The target is a DUF86 domain-containing protein.

Target sequence: MNDRDLTILKKMIRYADEIEWTIEKMNLDFEMFESDFIAKNAIAMCILQIGELVGKLTEETKKKYNKMPWKDIRSIRNIAAHNYGELDNEVLWETVTDDIPKLKDYCENILSENNN

Starting nanobody, numbered sequentially along the chain: QVQLVESGGGMVQPGGSLRLSCAASGFTFSKKAMSWVRRAPGKGPEWVSYITLRGSTTIYADSVKGRFTISRDNAKNTLYLQMNSLKPEDTALYYCARGGYLLKGFSDYWGQGTQVTVSS

Structure prediction before any mutation:
Amino acid sequence: MNDRDLTILKKMIRYADEIEWTIEKMNLDFEMFESDFIAKNAIAMCILQIGELVGKLTEETKKKYNKMPWKDIRSIRNIAAHNYGELDNEVLWETVTDDIPKLKDYCENILSENNN
Amino acid sequence: QVQLVESGGGMVQPGGSLRLSCAASGFTFSKKAMSWVRRAPGKGPEWVSYITLRGSTTIYADSVKGRFTISRDNAKNTLYLQMNSLKPEDTALYYCARGGYLLKGFSDYWGQGTQVTVSS
Repeated sequence: MNDRDLTILKKMIRYADEIEWTIEKMNLDFEMFESDFIAKNAIAMCILQIGELVGKLTEETKKKYNKMPWKDIRSIRNIAAHNYGELDNEVLWETVTDDIPKLKDYCENILSENNN
Repeated sequence: QVQLVESGGGMVQPGGSLRLSCAASGFTFSKKAMSWVRRAPGKGPEWVSYITLRGSTTIYADSVKGRFTISRDNAKNTLYLQMNSLKPEDTALYYCARGGYLLKGFSDYWGQGTQVTVSS
């Protein structure tokens, strides 16, 4: 795996960490998340950055680790625009509380396999 | 222990309808978004539909949009898929999965599936 792809995975993990830290520091639940546009915008920006980073991964890496749906992750920005450009709070909340931790764990495992 | 049990499959002619159910237990169903995923013979999994935990947002794969309707009953811990205007290409083993819009059910728990066969 080339060093650029490893750097991309590390950046994805950092953004995932920032999301987790935001939720923990603010003690967010869904109702607070739904009403706090500052937290929502900060978390949404991290999500968009993760999608952009997936777009920069080589096709070789995506084929090697094909269990992860890289194409769908790259399209993550469409979650925010699903309702005609309005942020869908339920889809975003599910993404950050369930899917993002799973994505982070998978990225960490890839790095572990390649960190000789 | 998480359990997902699909039912309602069967054999139908093209243009027919079926309603699939998924009985969920072992987790707080009302706090989890749900998906339907299908696996056609000799193919990998294909995500079909997704519904948010409150049911306020539903999303469909282009191949089923307008024909399939996902719904949930949080009081009964049950997920549904109403399938109308069925086509031979809808033939597959259908699974329900927890969450799964972004990751399409990756690393999530799957039930045994229910077979849908559409043939003339």

All structures here are predicted, and every verdict on binding comes from scoring their interfaces, not from measurement.

Candidate 1 carries Y50D, replacing a CDR2 tyrosine that rests against target V91 and hydrogen bonds to target E94. The mutation is predicted to be damaging, and the starting design remains the incumbent. The nanobody can no longer be placed reliably. Aspartate probably fits poorly because it removes the ring and brings a negative charge near E94.

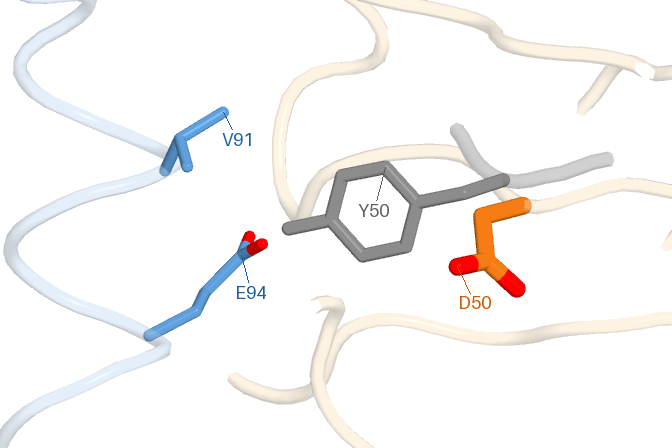
Y50D beside target V91 and E94, with the old side chain gray, the new one orange and target residues blue. Throughout, dashed lines are the polar contacts of just the one model drawn; only those that persist from model to model count as bonds in the text.

Candidate 2 makes K104N in CDR3, where the lysine lies against target D72. It is inferior by the score. The asparagine finds no steady partner, while binder Y50 loses its packing with target V91 and binder T57 with target D88. A short, neutral side chain may be unable to engage D72.

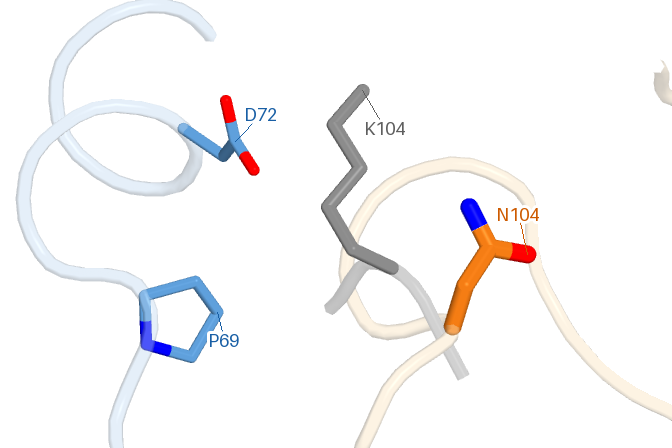
K104N with target P69 and D72.

Candidate 3 changes the same lysine, still in contact with target D72, through K104P. This is predicted to be tolerated, scoring about level with the incumbent, which stays. Proline also has no steady partner, and binder Y50 again loses target V91, but binder L103 gains target M68 and L103. The lysine is therefore dispensable in the model, and proline may compensate by restraining the loop in a way asparagine cannot.

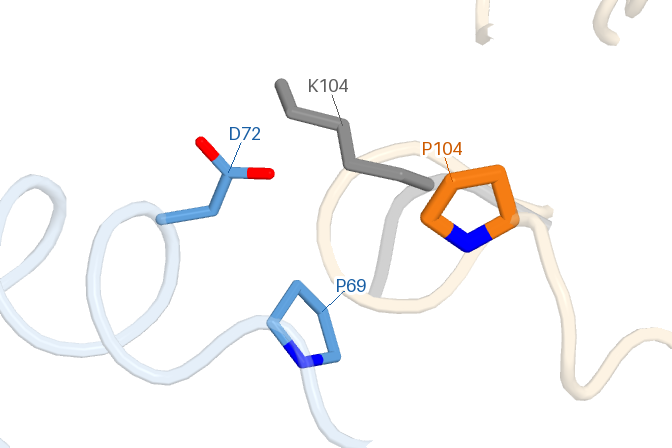
K104P with target P69 and D72.

Candidate 4 combines A33H/S56Y/F106D. In the incumbent, A33 in CDR1 touches target E94, S56 in CDR2 hydrogen bonds to target E90, and F106 in CDR3 lies against target K67, M68 and Y106. The result is a large predicted loss, with no dependable binding geometry. Crowding at the small residues or removal of the aromatic ring could be responsible, but the effects cannot be separated.

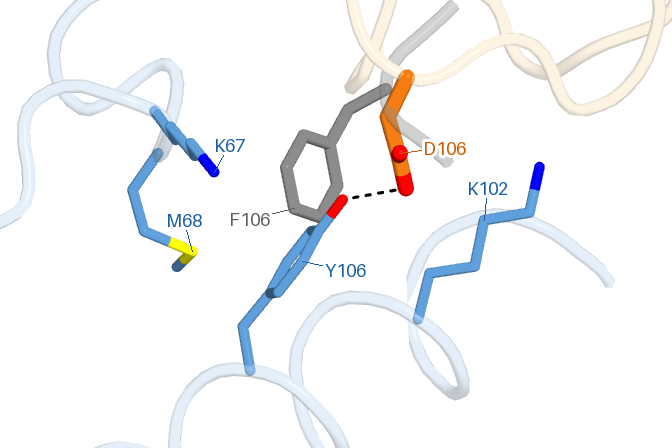
F106D with target K67, M68, K102 and Y106.

Candidate 5 introduces L102K. This CDR3 leucine nestles against target I73, I76 and D99 and forms a backbone hydrogen bond with D99. The modelled interface deteriorates, and the nanobody's placement becomes uncertain. Although an acid is nearby, the likely cost of burying a charge against isoleucines seems to outweigh any attraction.

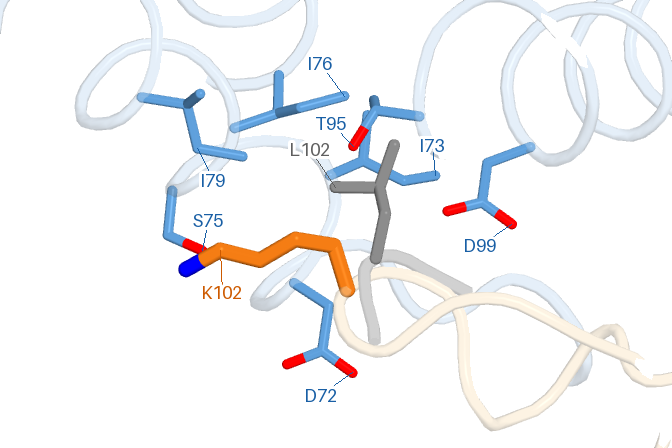
L102K among target D72, I73, S75, I76, I79, T95 and D99.

Candidate 6 is T52S, at a CDR2 threonine that hydrogen bonds to target E90 and touches both E90 and V91. The score is essentially unchanged, and the mutation is not carried forward. Serine keeps the E90 interactions but leaves V91. Binder L103 gains target M68, while binder T57 loses its packing with target D88. The threonine methyl group appears to add little here.

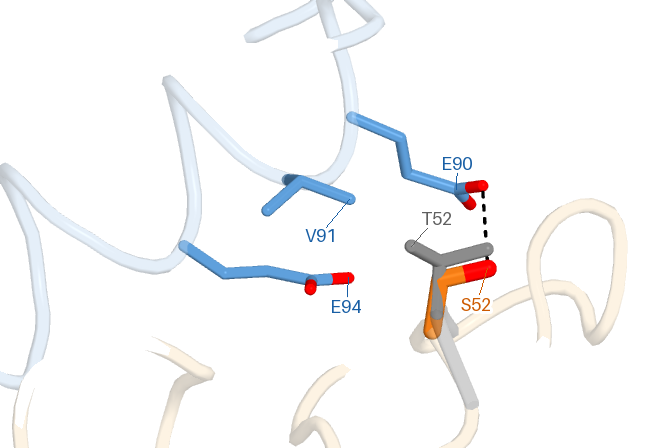
T52S with target E90, V91 and E94.

Candidate 7 groups Y50Q/T52S/T58N in CDR2. Binder Y50 engages target V91 and E94, binder T52 engages target E90 and V91, and binder T58 has no consistent partner. The candidate is far inferior by the score and yields no trustworthy pose. Since T52S alone is tolerated, suspicion falls on Y50Q, T58N or the combination. A need for the tyrosine would agree with Y50D.

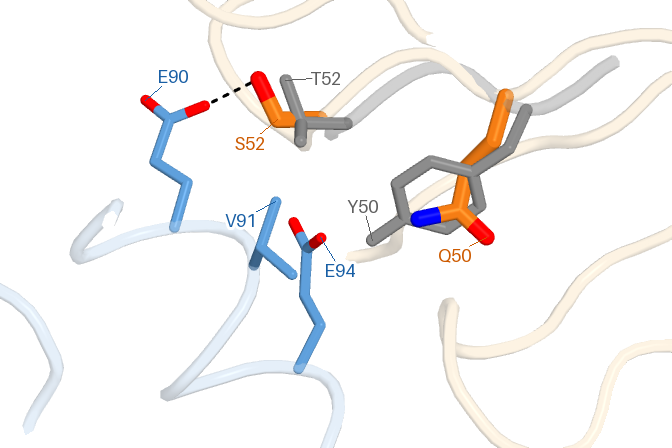
T52S and Y50Q with target E90, V91 and E94.

Candidate 8 makes K104R, again at the lysine lying against target D72. The mutation is predicted to be advantageous, and this design becomes the incumbent. Arginine forms a salt bridge with D72. Binder L103 also picks up target M68, and binder T57 gives up packing with target D88. The longer reach and broad guanidinium group plausibly allow a pairing that lysine, asparagine and proline do not achieve.

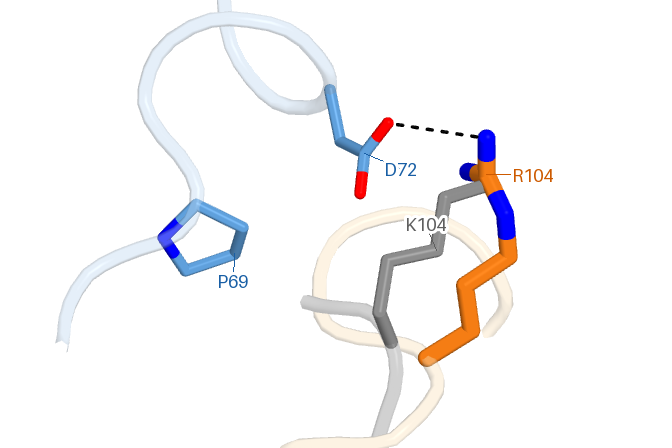
K104R with target P69 and D72.

Candidate 9 adds L103R to the K104R design. The CDR3 leucine sits among target M68, P69, I73, D99 and K102. The modelled interface deteriorates sharply, leaving no reliable pose to inspect. Arginine would bring charge into a largely nonpolar site, close to the like charge of target K102, which probably explains the loss.

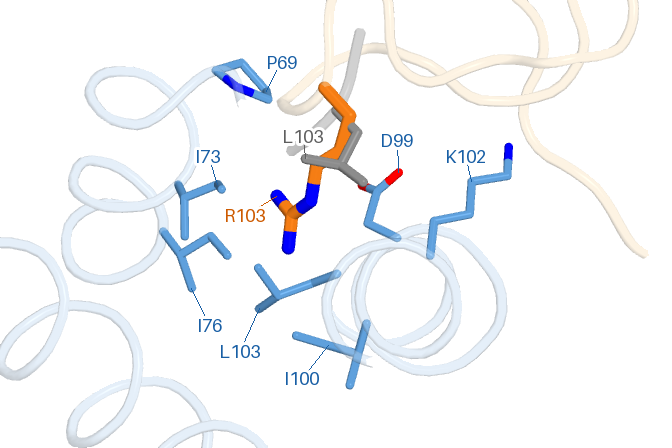
L103R among target P69, I73, I76, D99, I100, K102 and L103.

Candidate 10 carries K32E/L53M/G99T. Binder K32 forms a salt bridge with target D98, binder L53 touches target E90 and E94 with a backbone hydrogen bond to the latter, and binder G99 grazes target D98 and K102. Together the mutations give a predicted loss. Methionine keeps the backbone bond and reaches target F30, and threonine only brushes D98, but glutamate now puts a like charge near D98. Binder G100 also loses its backbone bond to target D99, though hydrogen bonds appear elsewhere. The charge reversal is a plausible cause, but it is not isolated.

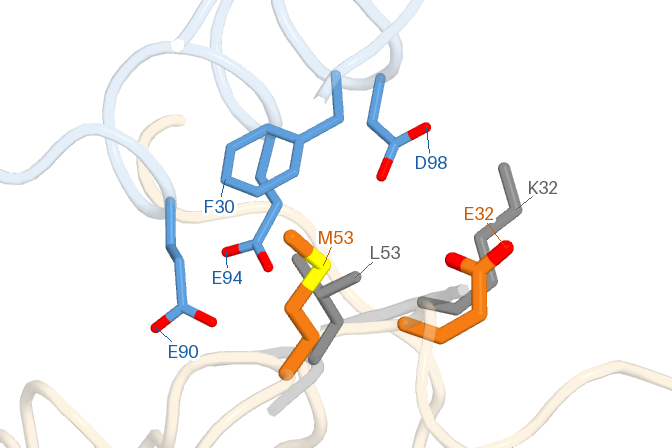
L53M and K32E with target F30, E90, E94 and D98.

Candidate 11 is G100S, at a CDR3 glycine whose backbone hydrogen bonds to target D99. By the score, it is inferior to the incumbent. Serine still hydrogen bonds to D99, but binder L102 trades target T95 for D72, and binder T52 loses target E94. Even a small side chain may be enough to shift the loop.

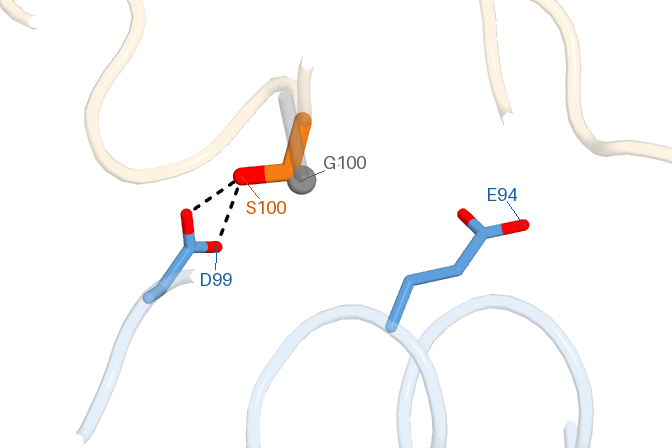
G100S with target E94 and D99.

Candidate 12 introduces T57K in CDR2, where threonine hydrogen bonds to target D88 and touches target V91. The change is predicted to be damaging. Lysine retains V91 but loses the hydrogen bond and forms no salt bridge in its place. The short hydroxyl side chain presumably matches the distance to D88 better than a long, flexible amine.

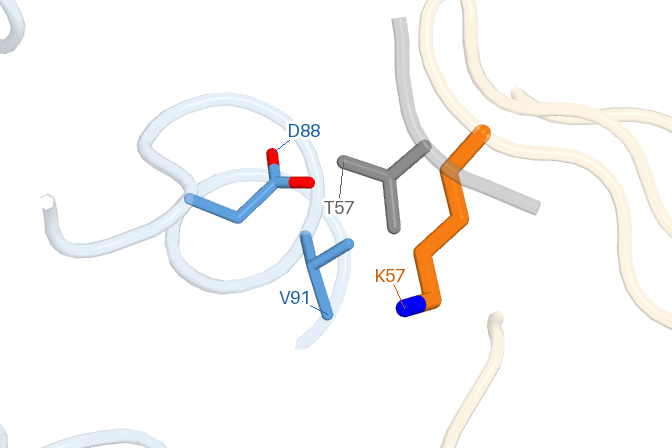
T57K with target D88 and V91.

Candidate 13 makes S107D at a CDR3 serine that only skims target K102. The outcome is a predicted loss. Aspartate does form a salt bridge with K102, and binder T57 regains packing with target D88, but binder A33 loses target E94 and binder L103 loses target M68. The contacts do not clearly explain the result, though an added ion pair evidently guarantees no gain.

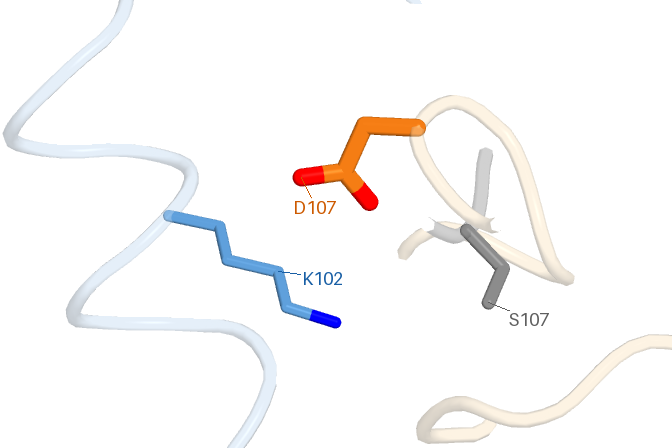
S107D with target K102.

Candidate 14 combines A33G/L53F/F106R. In the incumbent, A33 touches target E94, L53 lies along target E90 and E94, and F106 contacts target M68. The modelled interface improves, and all three mutations join K104R in the new incumbent. Glycine makes a backbone hydrogen bond to E94, phenylalanine keeps the leucine's interactions and adds target F30, and arginine settles against target P69. Binder K32 also gains packing with target D98. A closer approach to E94 and aromatic contact with F30 may both help, but no single mutation can take the credit.

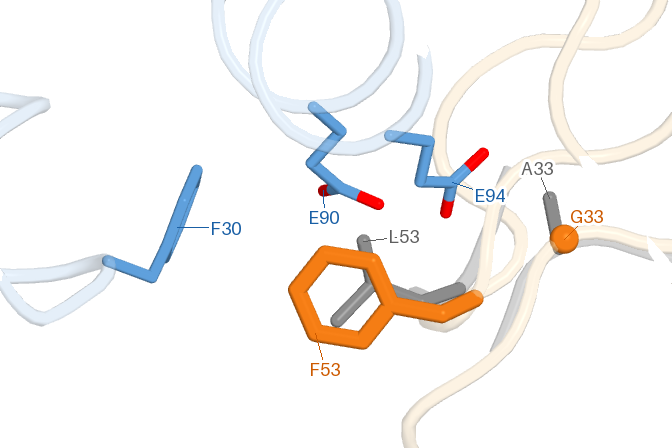
L53F and A33G with target F30, E90 and E94.

Candidate 15 applies T52S to this new background, where the threonine still hydrogen bonds to target E90 and touches E90 and V91. It brings a predicted gain and becomes the incumbent. Serine holds on to E90, and binder Y50 now lies against target V91 and E94. Binder R54 exchanges salt bridges with target E34 and E90 for one with E31, while binder K32 loses its extra packing. The smaller residue may let CDR2 settle more closely, a benefit that seems to depend on its surroundings, since the same mutation is neutral in candidate 6.

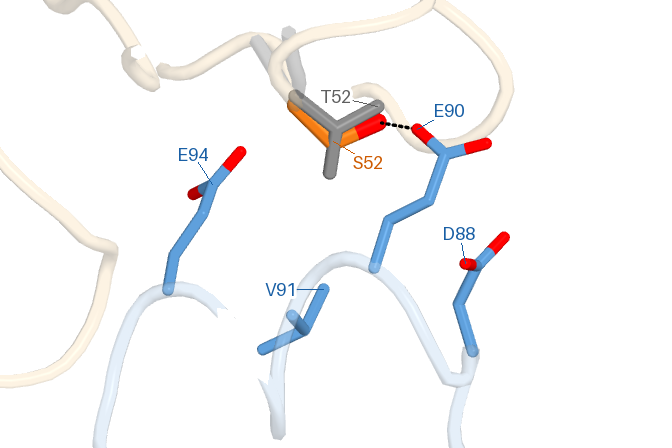
T52S with target D88, E90, V91 and E94.

Candidate 16 is G33R, at the CDR1 glycine whose backbone bonds to target E94. The mutation is predicted to be severely damaging. Arginine touches E94 and forms a salt bridge with target D99, but it also approaches the positive target K102. The binder loses the K32 salt bridge to target D98, the Y50 packing with target E94 and the G100 backbone bond to target D99. Such a bulky residue probably disrupts more than its ion pair repays.

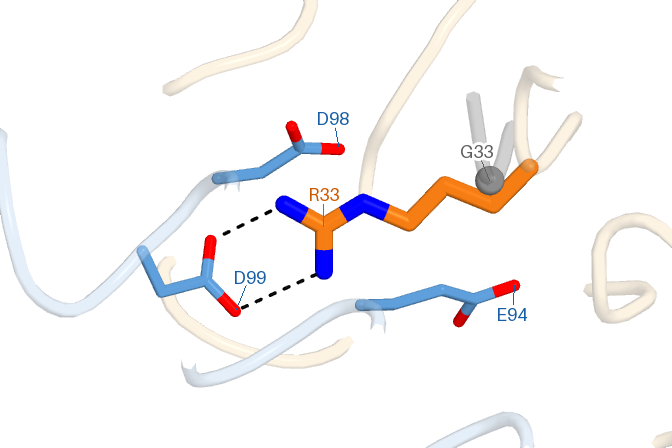
G33R with target E94, D98 and D99.

Candidate 17 carries S52D/G99Y/L103Y. Binder S52 hydrogen bonds to target E90, binder G99 lightly meets target D98, D99 and K102, and binder L103 occupies the site around target M68, P69 and I73. The predicted loss is large, and no convincing pose emerges. Repulsion from E90 and crowding by either tyrosine are reasonable guesses that this candidate cannot distinguish.

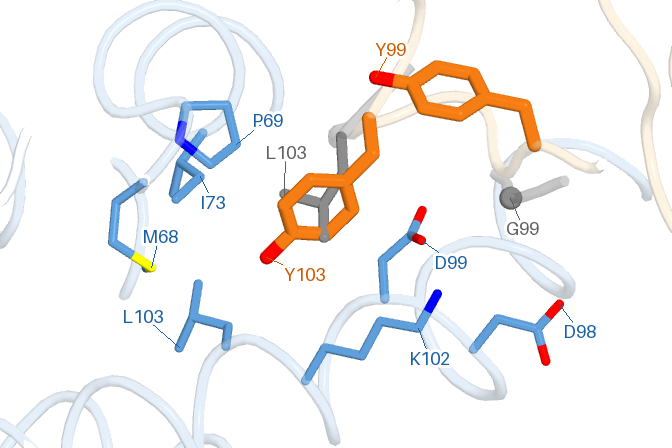
L103Y and G99Y with target M68, P69, I73, D98, D99, K102 and L103.

Candidate 18 makes K32R/Y101H/L102I. Binder K32 pairs with target D98, binder Y101 leans on target I79, and binder L102 contacts target I73, I76, T95 and D99. The combination is inferior by the score. Arginine bridges to both target E94 and D98, histidine keeps I79, and isoleucine trades T95 for I79. New polar contacts form elsewhere, but binder Y50 loses its packing with target V91 and E94, and binder F53 loses its backbone bond to E94. Disturbance of CDR2 may outweigh the additions, though which mutation causes it is unresolved.

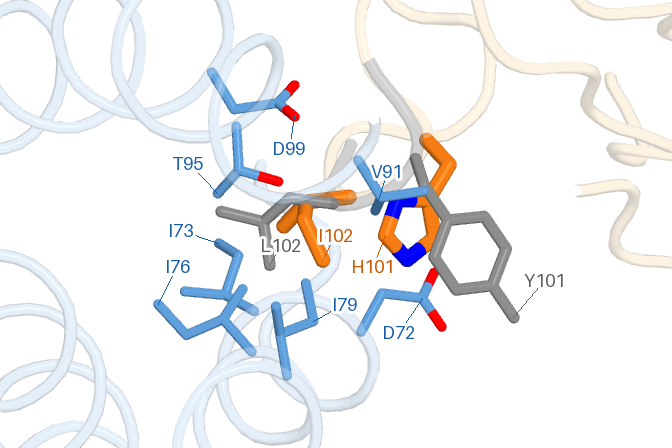
L102I and Y101H with target D72, I73, I76, I79, V91, T95 and D99.

Candidate 19 introduces G100N at the CDR3 glycine that bonds through its backbone to target D99. The modelled interface deteriorates greatly. Asparagine touches target E94 and hydrogen bonds to D99, but binder Y50 and F53 lose their packing with E94, and F53 also loses its backbone bond there. Taken with G100S, this suggests a tight space in which a larger side chain costs more.

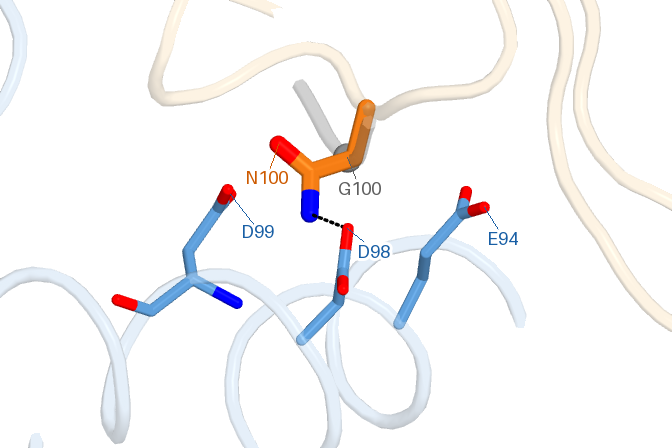
G100N with target E94, D98 and D99.

The best design overall is candidate 15, which carries A33G/T52S/L53F/K104R/F106R. It is far superior to the starting nanobody by the score, and its interface is predicted with confidence.

Final sequence: QVQLVESGGGMVQPGGSLRLSCAASGFTFSKKGMSWVRRAPGKGPEWVSYISFRGSTTIYADSVKGRFTISRDNAKNTLYLQMNSLKPEDTALYYCARGGYLLRGRSDYWGQGTQVTVSS

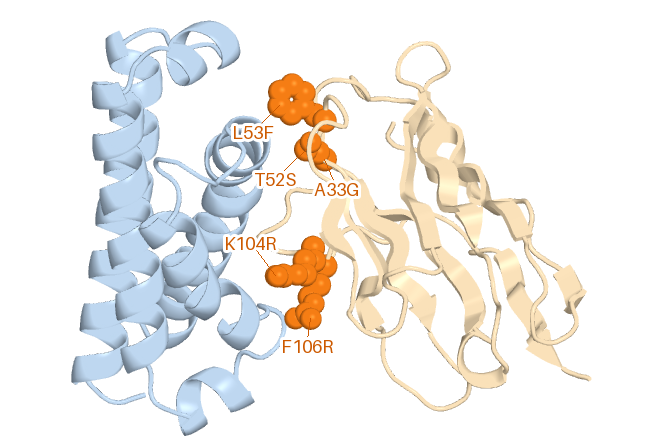
The final complex, with the target pale blue, the binder pale orange and the side chains that differ from the start as orange spheres.

The predictions favor a binder that meets this target's acidic surface with closely fitted hydrogen bonds and covers the nonpolar patches beside it. Around target D88, E90, V91 and E94, that means short hydroxyl side chains at binder S52, S56 and T57, a tyrosine at 50 and a small residue at 33. Binder F53 extends this face to target F30 and W93, although its individual contribution is untested. In CDR3, the models prefer glycine at 100 against target D99 and leucines at 102 and 103 over target M68, P69, I73 and I76, with binder Y101 on target I79.

Charges appear useful where they reach a partner without disturbing that fit. In the best model, binder K32, R54, R104 and D108 pair with target D98, E31, D72 and K102, respectively, and R104 has the most direct support. The predictions discourage positive charge at binder 102 or 103, bulk at 33 or 100, lysine at 57, and acids at 50, 107 and probably 32. A new salt bridge is best judged together with the contacts it displaces.